Side-chain swaps in an antibody Fv against an LprI-like protein

The target was Lysozyme inhibitor LprI-like N-terminal domain-containing protein.

Target sequence: MKSLFLFLLLTTGSLVAFSQTQSAMNKQAGQDYKDADKKLNDIYQLILKDYAANKAFISNLKDAQRIWIQFRDAQVKAMYPAAAKNYGSVFPMCRANYLTELTHQRTEALRVWLNGLPQGDVCTGSIGDKTGN

Starting Fv, numbered sequentially along each chain: VH: DVQLQESGPSLVKPSQTLSLTCSVTGDSITSDSWSWIRKFPGNRLEYMGYVDYDGDTFYNPSLKSRISITRDTSKNQYYLDLNSVTTEDTATYYCANRNLRYWGQGTLVTVSA VL: DIVLTQSPATLSVTPGNSVSLSCRASQSVGIDLHWYQQKSHESPRLLIKAADILMSGIPSRFSGSGSGTDFTLSINSVETEDFGMYFCQQGRSDHYTFGGGTKLEIK

A model of the two together, with the target as the first chain:
């Protein structure tokens, strides 16, 4: 990116080069979100597989994930309530970056069912309880 | 706090059945699914299969005609039976839970005439 | 069967240096790829779950990366207690398979 900005200064300010830079950043941000979403779904599916015998946990986790998706979409609408055209050419990048941030936070909240809690933590709940028995 | 311990013979003759027991302490075996894994001379690991909390099983296709994994919830134990063994079944046998986080210490079983 | 190929087979390192161990799957396993350490006369120990999730109690000098078919275990500043065998394992199907292992030894 720094080299591209330097070349823009040397090439007398081509609008096509600058537009290509923002278009490339929008596409990269969109791909980053798709990767974050895929990671979250992969983590979620591994938890479902690992805890399949704990039916109460699985039912509640599925409900929580459905509600989280609704929360994620509502949170994005609260951040960007106006029509997309009102936010300029950076908007696709900004929206995708916000989705990525929310998705990473959810992934971190779910990781404990895969890696456990520190030794001595007494607030374990369903973490490690594969069957609910 | 879950602990697993393998037990059984260390020497088995060819064509016989290898039978091992895994004793589980620190939790009920109904709380997870349970696996057998073996390590051959030369450090090759092979997943053999599991029995789940419902008693359903998965067996490695290469062993399917010879393997049985069963459990006894009243004793908190599960078992490996491997029929018609040959010297190629010589290995260290491990019990573990299904996600392979908790392992027994392993038991060497030698198949020899 | 999903074949996992680990490289190198043996890795000689001076303590304090950093290393990377490779595991390649014959088909995509997503992130369902796990790393184990096994020292002489010990049982395997799960280090990394789901490609990059460090297990509780494992030193932070261990890290994992990758998805699909190409995976890496990295050890930053190897310590003498780290020498031993390292195995990758895929759980994409019920037929779990392991890599052939990488022996980490003192140079």
């Amino acid at each position: 990116m720094k080299s591209l900005f330097l070349f823009l200064l040397l090439t007398t300010g081509s609008l096509v080069a600058f537009s290509q830079t923002q278009s490339a950043m929008n596409k990269q941000a969109g791909q980053d979100y798709k990767d974050a979403d895929k990671k979250l779904n992969d983590i979620y599916q591994l938890i479902l597989k690992d805890y399949a015998a704990n039916k109460a946990f699985i039912s509640n986790l599925k409900d929580a994930q459905r509600i989280w998706i609704q929360f994620r979409d509502a949170q994005v609408k609260a951040m960007y309530p106006a029509a997309a055209k009102n936010y300029g050419s950076v908007f696709p990048m900004c929206r995708a970056n916000y989705l990525t941030e929310l998705t990473h936070q959810r992934t971190e909240a779910l990781r404990v069912w895969l890696n456990g809690l520190p030794q001595g933590d007494v607030c374990t709940g369903s973490i490690g309880d594969k069957t609910g028995n | 706090d879950v602990q697993l311990q393998e037990s059984g013979p260390s020497l088995v003759k060819p064509s016989q059945t290898l039978s091992l027991t895994c004793s589980v302490t620190g939790d009920s075996i109904t709380s997870d699914s349970w696996s057998w894994i073996r390590k051959f001379p030369g450090n090759r690991l092979e997943y053999m299969g599991y029995v789940d909390y419902d008693g359903d099983t998965f067996y490695n296709p290469s062993l399917k005609s010879r393997i049985s994994i069963t459990r006894d919830t009243s004793k908190n134990q599960y078992y490996l039976d491997l029929n018609s063994v040959t010297t190629e079944d010589t290995a260290t046998y491990y019990c573990a839970n299904r996600n392979l986080r908790y392992w027994g210490q392993g038991t060497l079983v030698t198949v020899s005439a | 069967d999903i074949v996992l190929t680990q490289s190198p087979a043996t890795l000689s390192v001076t303590p304090g240096n950093s290393v990377s161990l490779s595991c390649r799957a014959s088909q995509s396993v997503g992130i369902d790829l796990h790393w184990y350490q096994q020292k002489s006369h010990e049982s395997p120990r799960l280090l990394i779950k789901a490609a990059d999730i460090l297990m509780s109690g494992i030193p932070s000098r261990f890290s994992g990366s990758g998805s699909g078919t190409d995976f890496t275990l990295s050890i930053n500043s190897v310590e003498t207690e780290d020498f031993g065998m390292y195995f990758c394992q895929q759980g994409r199907s019920d037929h779990y398979t392991f890599g052939g292992g990488t022996k980490l030894e003192i140079k």

All structures and outcomes described here were computed rather than measured, and real binding may differ.

Round 1. Heavy I29V + heavy R98G + light R92K was predicted to be deleterious. Neither this variant nor the starting design could be placed reliably on the target, so contacts offered no explanation. The starting design remained the running best.

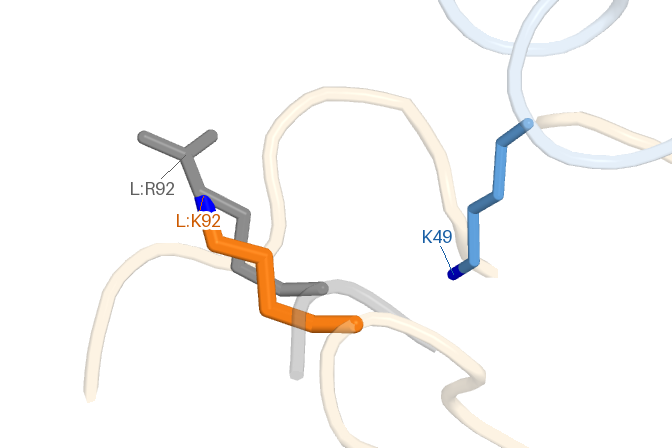
Light R92K is shown near target Lys49, with the old side chain gray, the new one orange and the target blue. In every panel, a dashed line is a polar contact in that particular model; the description keeps to bonds found in a majority of the models.

Round 2. Heavy S31G + heavy Y53F + light I31V + light R92K gave a poorer predicted binder. The binding geometry was still uncertain, and no single swap could be blamed.

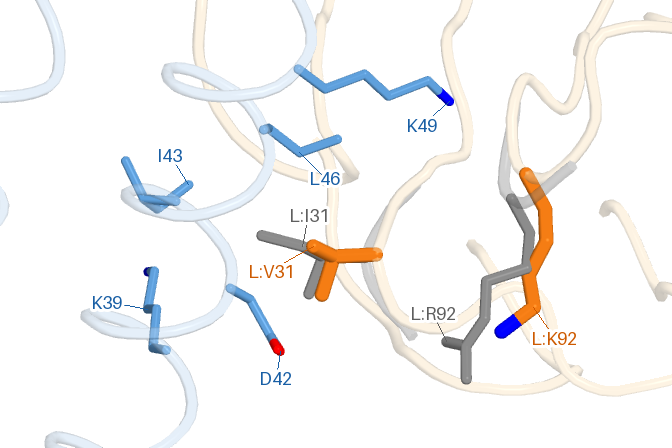
Light I31V + light R92K is shown with target Lys39, Asp42, Ile43, Leu46 and Lys49.

Round 3. For heavy Y53F alone, the predicted effect was negative. The swap removed a hydroxyl from an aromatic ring in CDR-H2, but without a dependable model of the complex, the cost could not be traced to a contact.

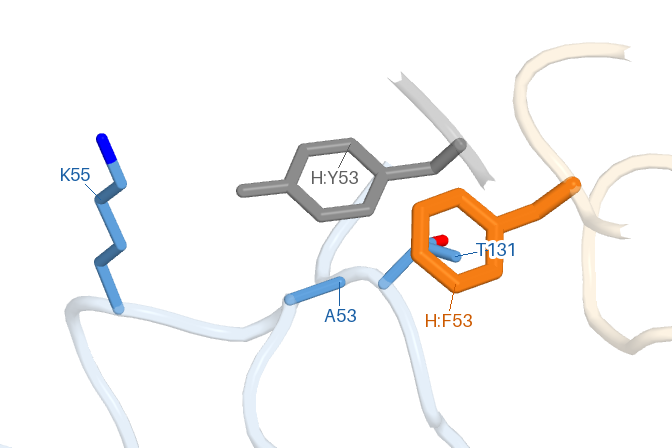
Heavy Y53F is shown with target Ala53, Lys55 and Thr131.

Round 4. Light G30D was predicted to be beneficial and became the running best. The Fv now took up a credible position, with the new CDR-L1 aspartate forming a salt bridge to target Lys38, which glycine could not supply. The carboxylate also lay near target Asp42, but attraction to the lysine presumably outweighed that repulsion.

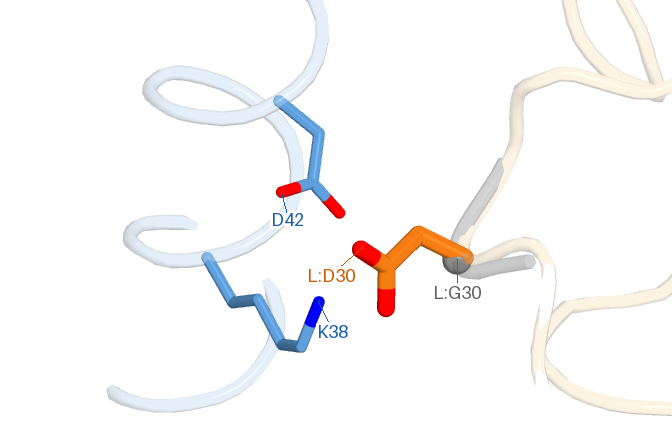
Light G30D is shown with target Lys38 and Asp42.

Round 5. Heavy T30S was predicted to be neutral and was not kept. In CDR-H1, Thr30 had made backbone hydrogen bonds to target Thr131 and Asn133, whereas serine only grazed Thr131. Those bonds to the target's tail apparently contributed little.

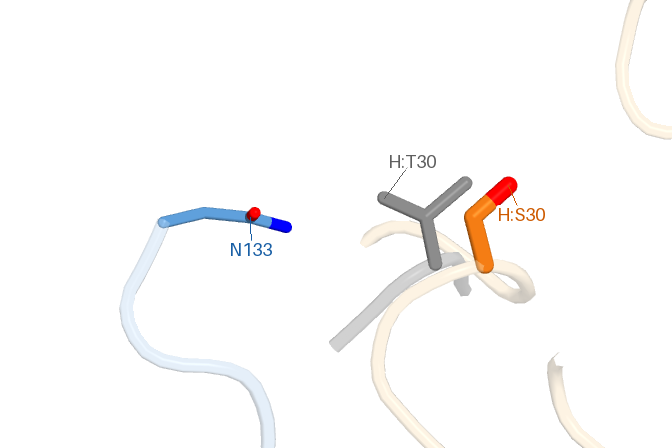
Heavy T30S is shown with target Asn133.

Round 6. Light D30E left predicted binding about the same, and aspartate stayed. The longer glutamate lost the salt bridge to target Lys38 while remaining near target Asp42, and a bridge between light Lys49 and target Asp50 also disappeared. These losses did not account for a neutral result. Negative charge at light position 30 may have mattered more than an exact pairing.

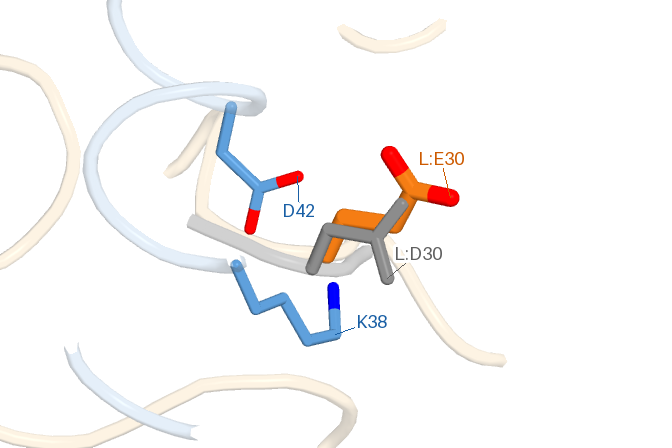
Light D30E is shown with target Lys38 and Asp42.

Round 7. Light I53L + light M55L + light G91Y was predicted to be strongly deleterious. In CDR-L2 of the running best, Ile53 rested against target Ile43, Arg111, Leu114 and Asn115, and Met55 against target Asn115. In CDR-L3, Gly91 made a backbone hydrogen bond to target Lys49. The variant could no longer be placed with confidence. Reshaping two packing side chains or crowding a ring into the glycine's space might have spoiled the fit, but these causes were not separated.

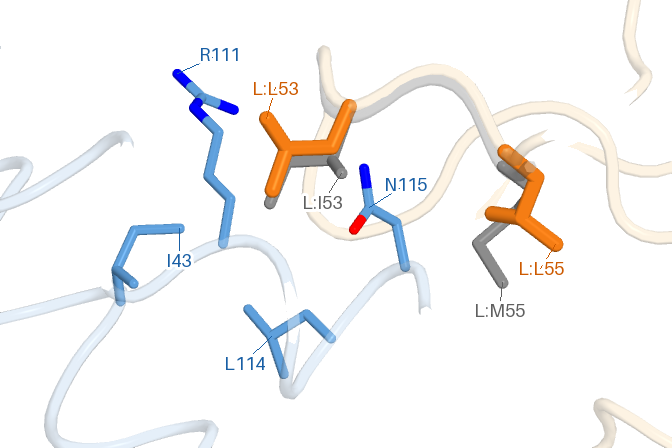
Light I53L + light M55L is laid onto the earlier design's pose, with target Ile43, Arg111, Leu114 and Asn115.

Round 8. Light S56Y produced a better predicted binder and was carried forward. This CDR-L2 serine had shared a backbone-to-backbone hydrogen bond with target Asn115 and had also bonded to the backbone of target Leu117. Tyrosine kept the first bond, exchanged the second for one to the backbone of target Gln119, and lay along the target from Gly116 through Leu117 and Pro118 to Gln119. The gain probably came from a broad ring covering loop surface that serine was too small to bury.

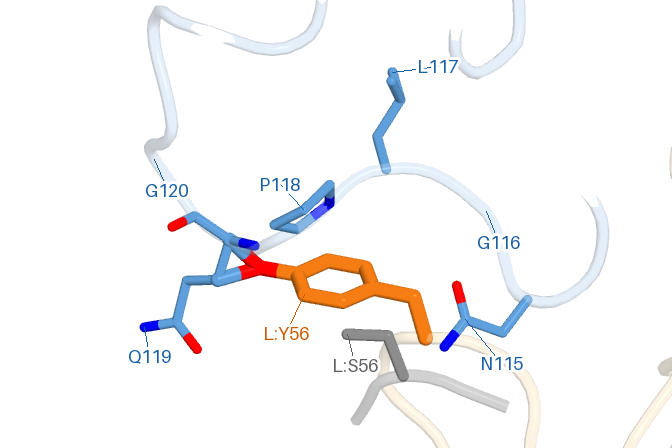
Light S56Y is shown with target residues Asn115 to Gly120.

Round 9. The predicted effect of heavy Y53W + light K49D + light I53F was strongly negative. Beforehand, heavy Tyr53 had leaned on target Ala53, and light Ile53 had occupied its helical patch. Light Lys49, a framework residue, had paired with target Asp50 and touched target Leu114. Afterwards no reliable pose remained. Placing an acid opposite target Asp50 was a plausible cause, although either enlarged side chain could also have disturbed the packing.

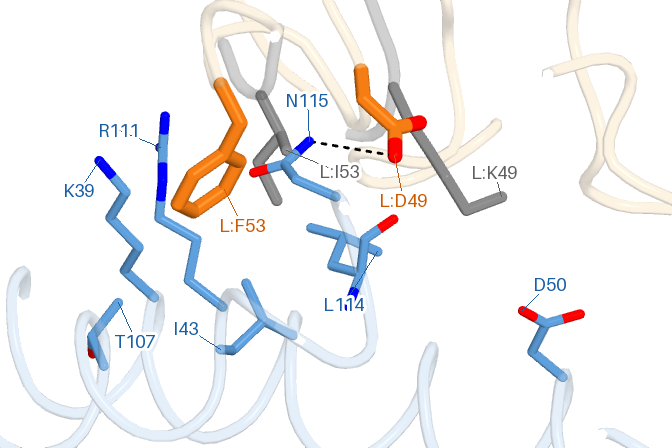
Light I53F + light K49D is shown with target residues including Ile43, Asp50, Arg111, Leu114 and Asn115.

Round 10. Heavy Y53K made the Fv a poorer predicted binder. Lysine preserved the tyrosine's contact with target Ala53 but brought a positive charge close to target Lys55. Repulsion, perhaps with the loss of the flat ring, was the likely cost.

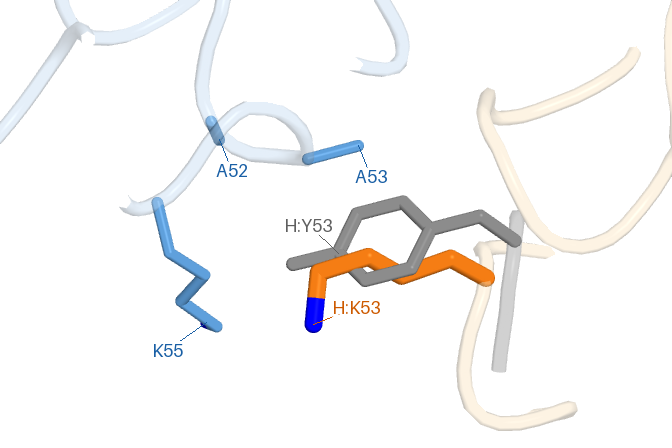
Heavy Y53K is shown with target Ala52, Ala53 and Lys55.

Round 11. Heavy S31G + heavy Y53F + light R92K had a positive predicted effect, and all three swaps entered the running best. Heavy Phe53 packed against target Ala52 as well as Ala53, a reasonable match of nonpolar ring and methyl groups. Heavy Ser31 had rested on target Thr131, whereas glycine only skimmed target Ala53, Lys130 and Thr131. Neither residue at light position 92 held a lasting contact.

No single swap could take the credit. Heavy Y53F alone had been unfavorable in round 3, as had this trio together with light I31V in round 2. Their value may have depended on the pose established since then.

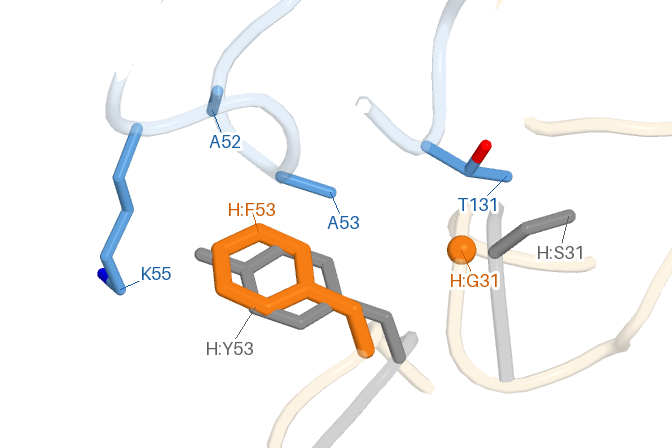
Heavy Y53F + heavy S31G is shown with target Ala52, Ala53, Lys55 and Thr131.

Round 12. Heavy D27N + light D30A + light L54F was predicted to be deleterious. Light Ala30 gave up the salt bridge to target Lys38 and merely brushed target Asp42, while heavy Asn27 lost the aspartate's faint contact with target Thr131. Light Phe54 made a backbone hydrogen bond to target Asn115, which leucine had scarcely reached, but light Tyr56 lost its own backbone bond there. Heavy Phe53 gained packing against target Thr131. Loss of charge at light position 30 was an explanation consistent with rounds 4 and 6, though it was not isolated.

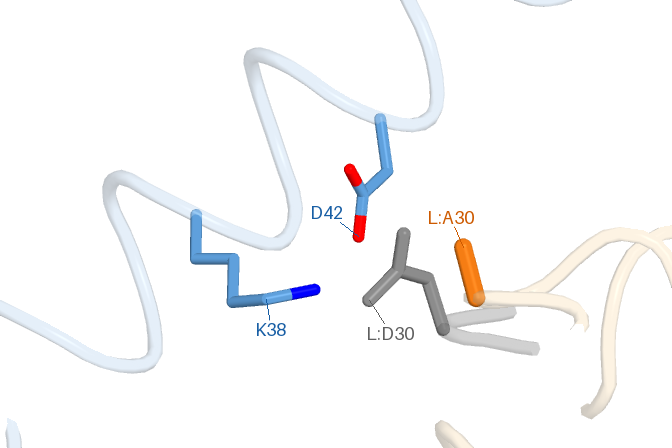
Light D30A is shown with target Lys38 and Asp42.

Round 13. Light H95N was neutral in the prediction and was not retained. Neither histidine nor asparagine at this CDR-L3 position engaged the target consistently.

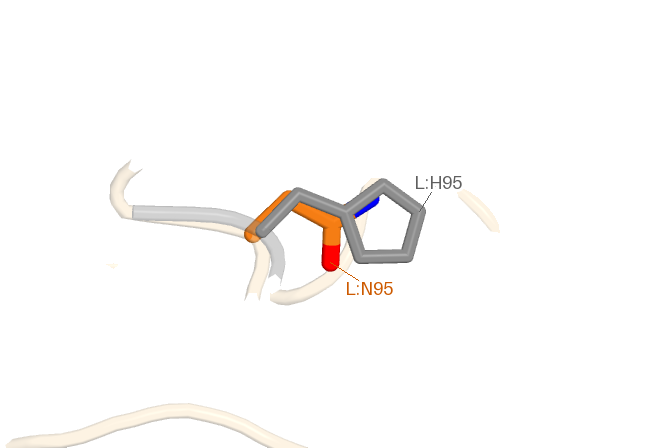
Light H95N is shown with no target residue close enough to draw.

Round 14. Heavy G31S + light I53V + light Y56S yielded a far poorer predicted binder. Light Val53, one carbon smaller than isoleucine, still met target Leu114 and Asn115 but no longer packed against Arg111. Light Ser56 kept the backbone bond to target Asn115, yet replaced the ring's packing on target Leu117 and Pro118 with a hydrogen bond to the Leu117 backbone. Heavy position 31 touched the target only marginally in either form. Thinner CDR-L2 packing seemed the likeliest cause, in line with round 8.

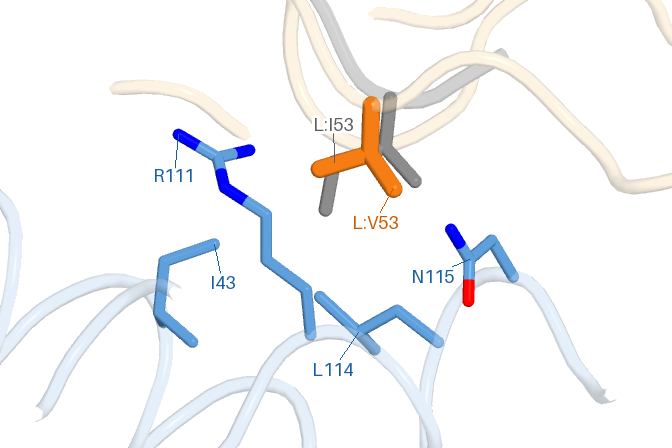
Light I53V is shown with target Ile43, Arg111, Leu114 and Asn115.

Round 15. Heavy D52S + heavy D54E + light S93T + light H95P was predicted to be beneficial and became the running best. None of these CDR-H2 and CDR-L3 positions had a persistent target contact before or after. Elsewhere, light Asp30 gained packing against target Asp42, while light Ile31 and Asp32 lost theirs against target Leu46. The contacts did not explain the gain, though an indirect effect on loop shape was possible.

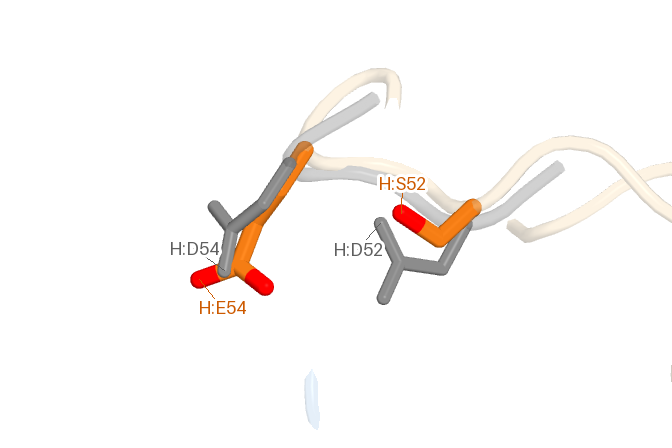
Heavy D54E + heavy D52S is shown with no target residue near enough to draw.

Round 16. With light Y96M, the predicted effect was neutral, and the running best stood. The CDR-L3 tyrosine had made glancing contact with target Lys49, and methionine had no regular partner. Light Ile31 regained its packing on target Leu46 without evident net benefit.

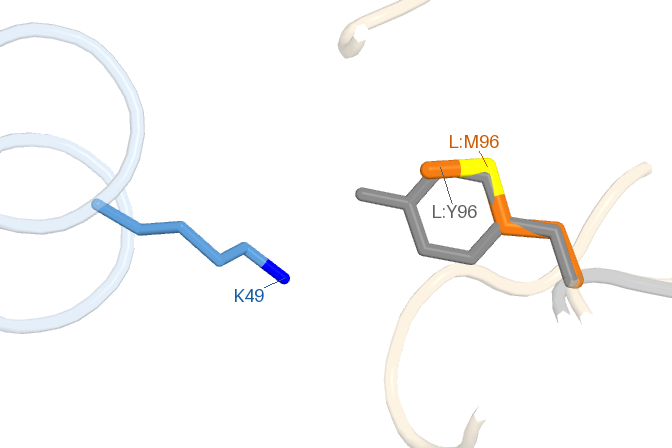
Light Y96M is shown with target Lys49.

The best design overall came from round 15. It carried heavy S31G + D52S + Y53F + D54E and light G30D + S56Y + R92K + S93T + H95P. It was a far better predicted binder than the start, with an interface modelled at moderate confidence.

Final Fv: VH: DVQLQESGPSLVKPSQTLSLTCSVTGDSITGDSWSWIRKFPGNRLEYMGYVSFEGDTFYNPSLKSRISITRDTSKNQYYLDLNSVTTEDTATYYCANRNLRYWGQGTLVTVSA VL: DIVLTQSPATLSVTPGNSVSLSCRASQSVDIDLHWYQQKSHESPRLLIKAADILMYGIPSRFSGSGSGTDFTLSINSVETEDFGMYFCQQGKTDPYTFGGGTKLEIK

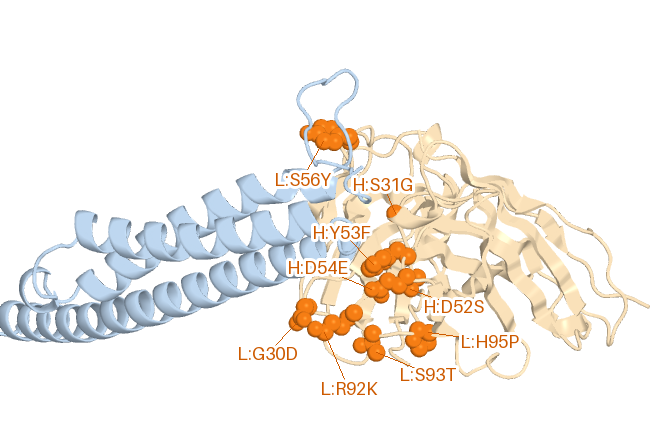
The whole final complex is shown with the target pale blue, the binder pale orange and the side chains that differ from the start as orange spheres.

The predictions favored an interface carried mainly by the light chain, with charges complementary to the target's helices. Light position 30 did best with an acid, its aspartate pairing with target Lys38. Light Asp32 paired with target Lys49, light Asp52 with target Lys39 and Arg111, and light Lys49 with target Asp50, although these were not tested singly. Light Ile31 packed around target Ile43, while light Gly91 and heavy Asn99 hydrogen-bonded to target Lys49 and Asp50, respectively.

For packing, the predictions favored light Ile53 and Met55 around target Asn115, tyrosine at light 56 over target Leu117 and Pro118, and an uncharged ring at heavy 53 against target Ala52 and Ala53. They argued against lysine at heavy 53 and a small serine at light 56. On the less direct evidence of combined swaps, they also disfavored removing the acid at light 30, reversing the charge of light Lys49, reshaping light Ile53 and enlarging light Gly91.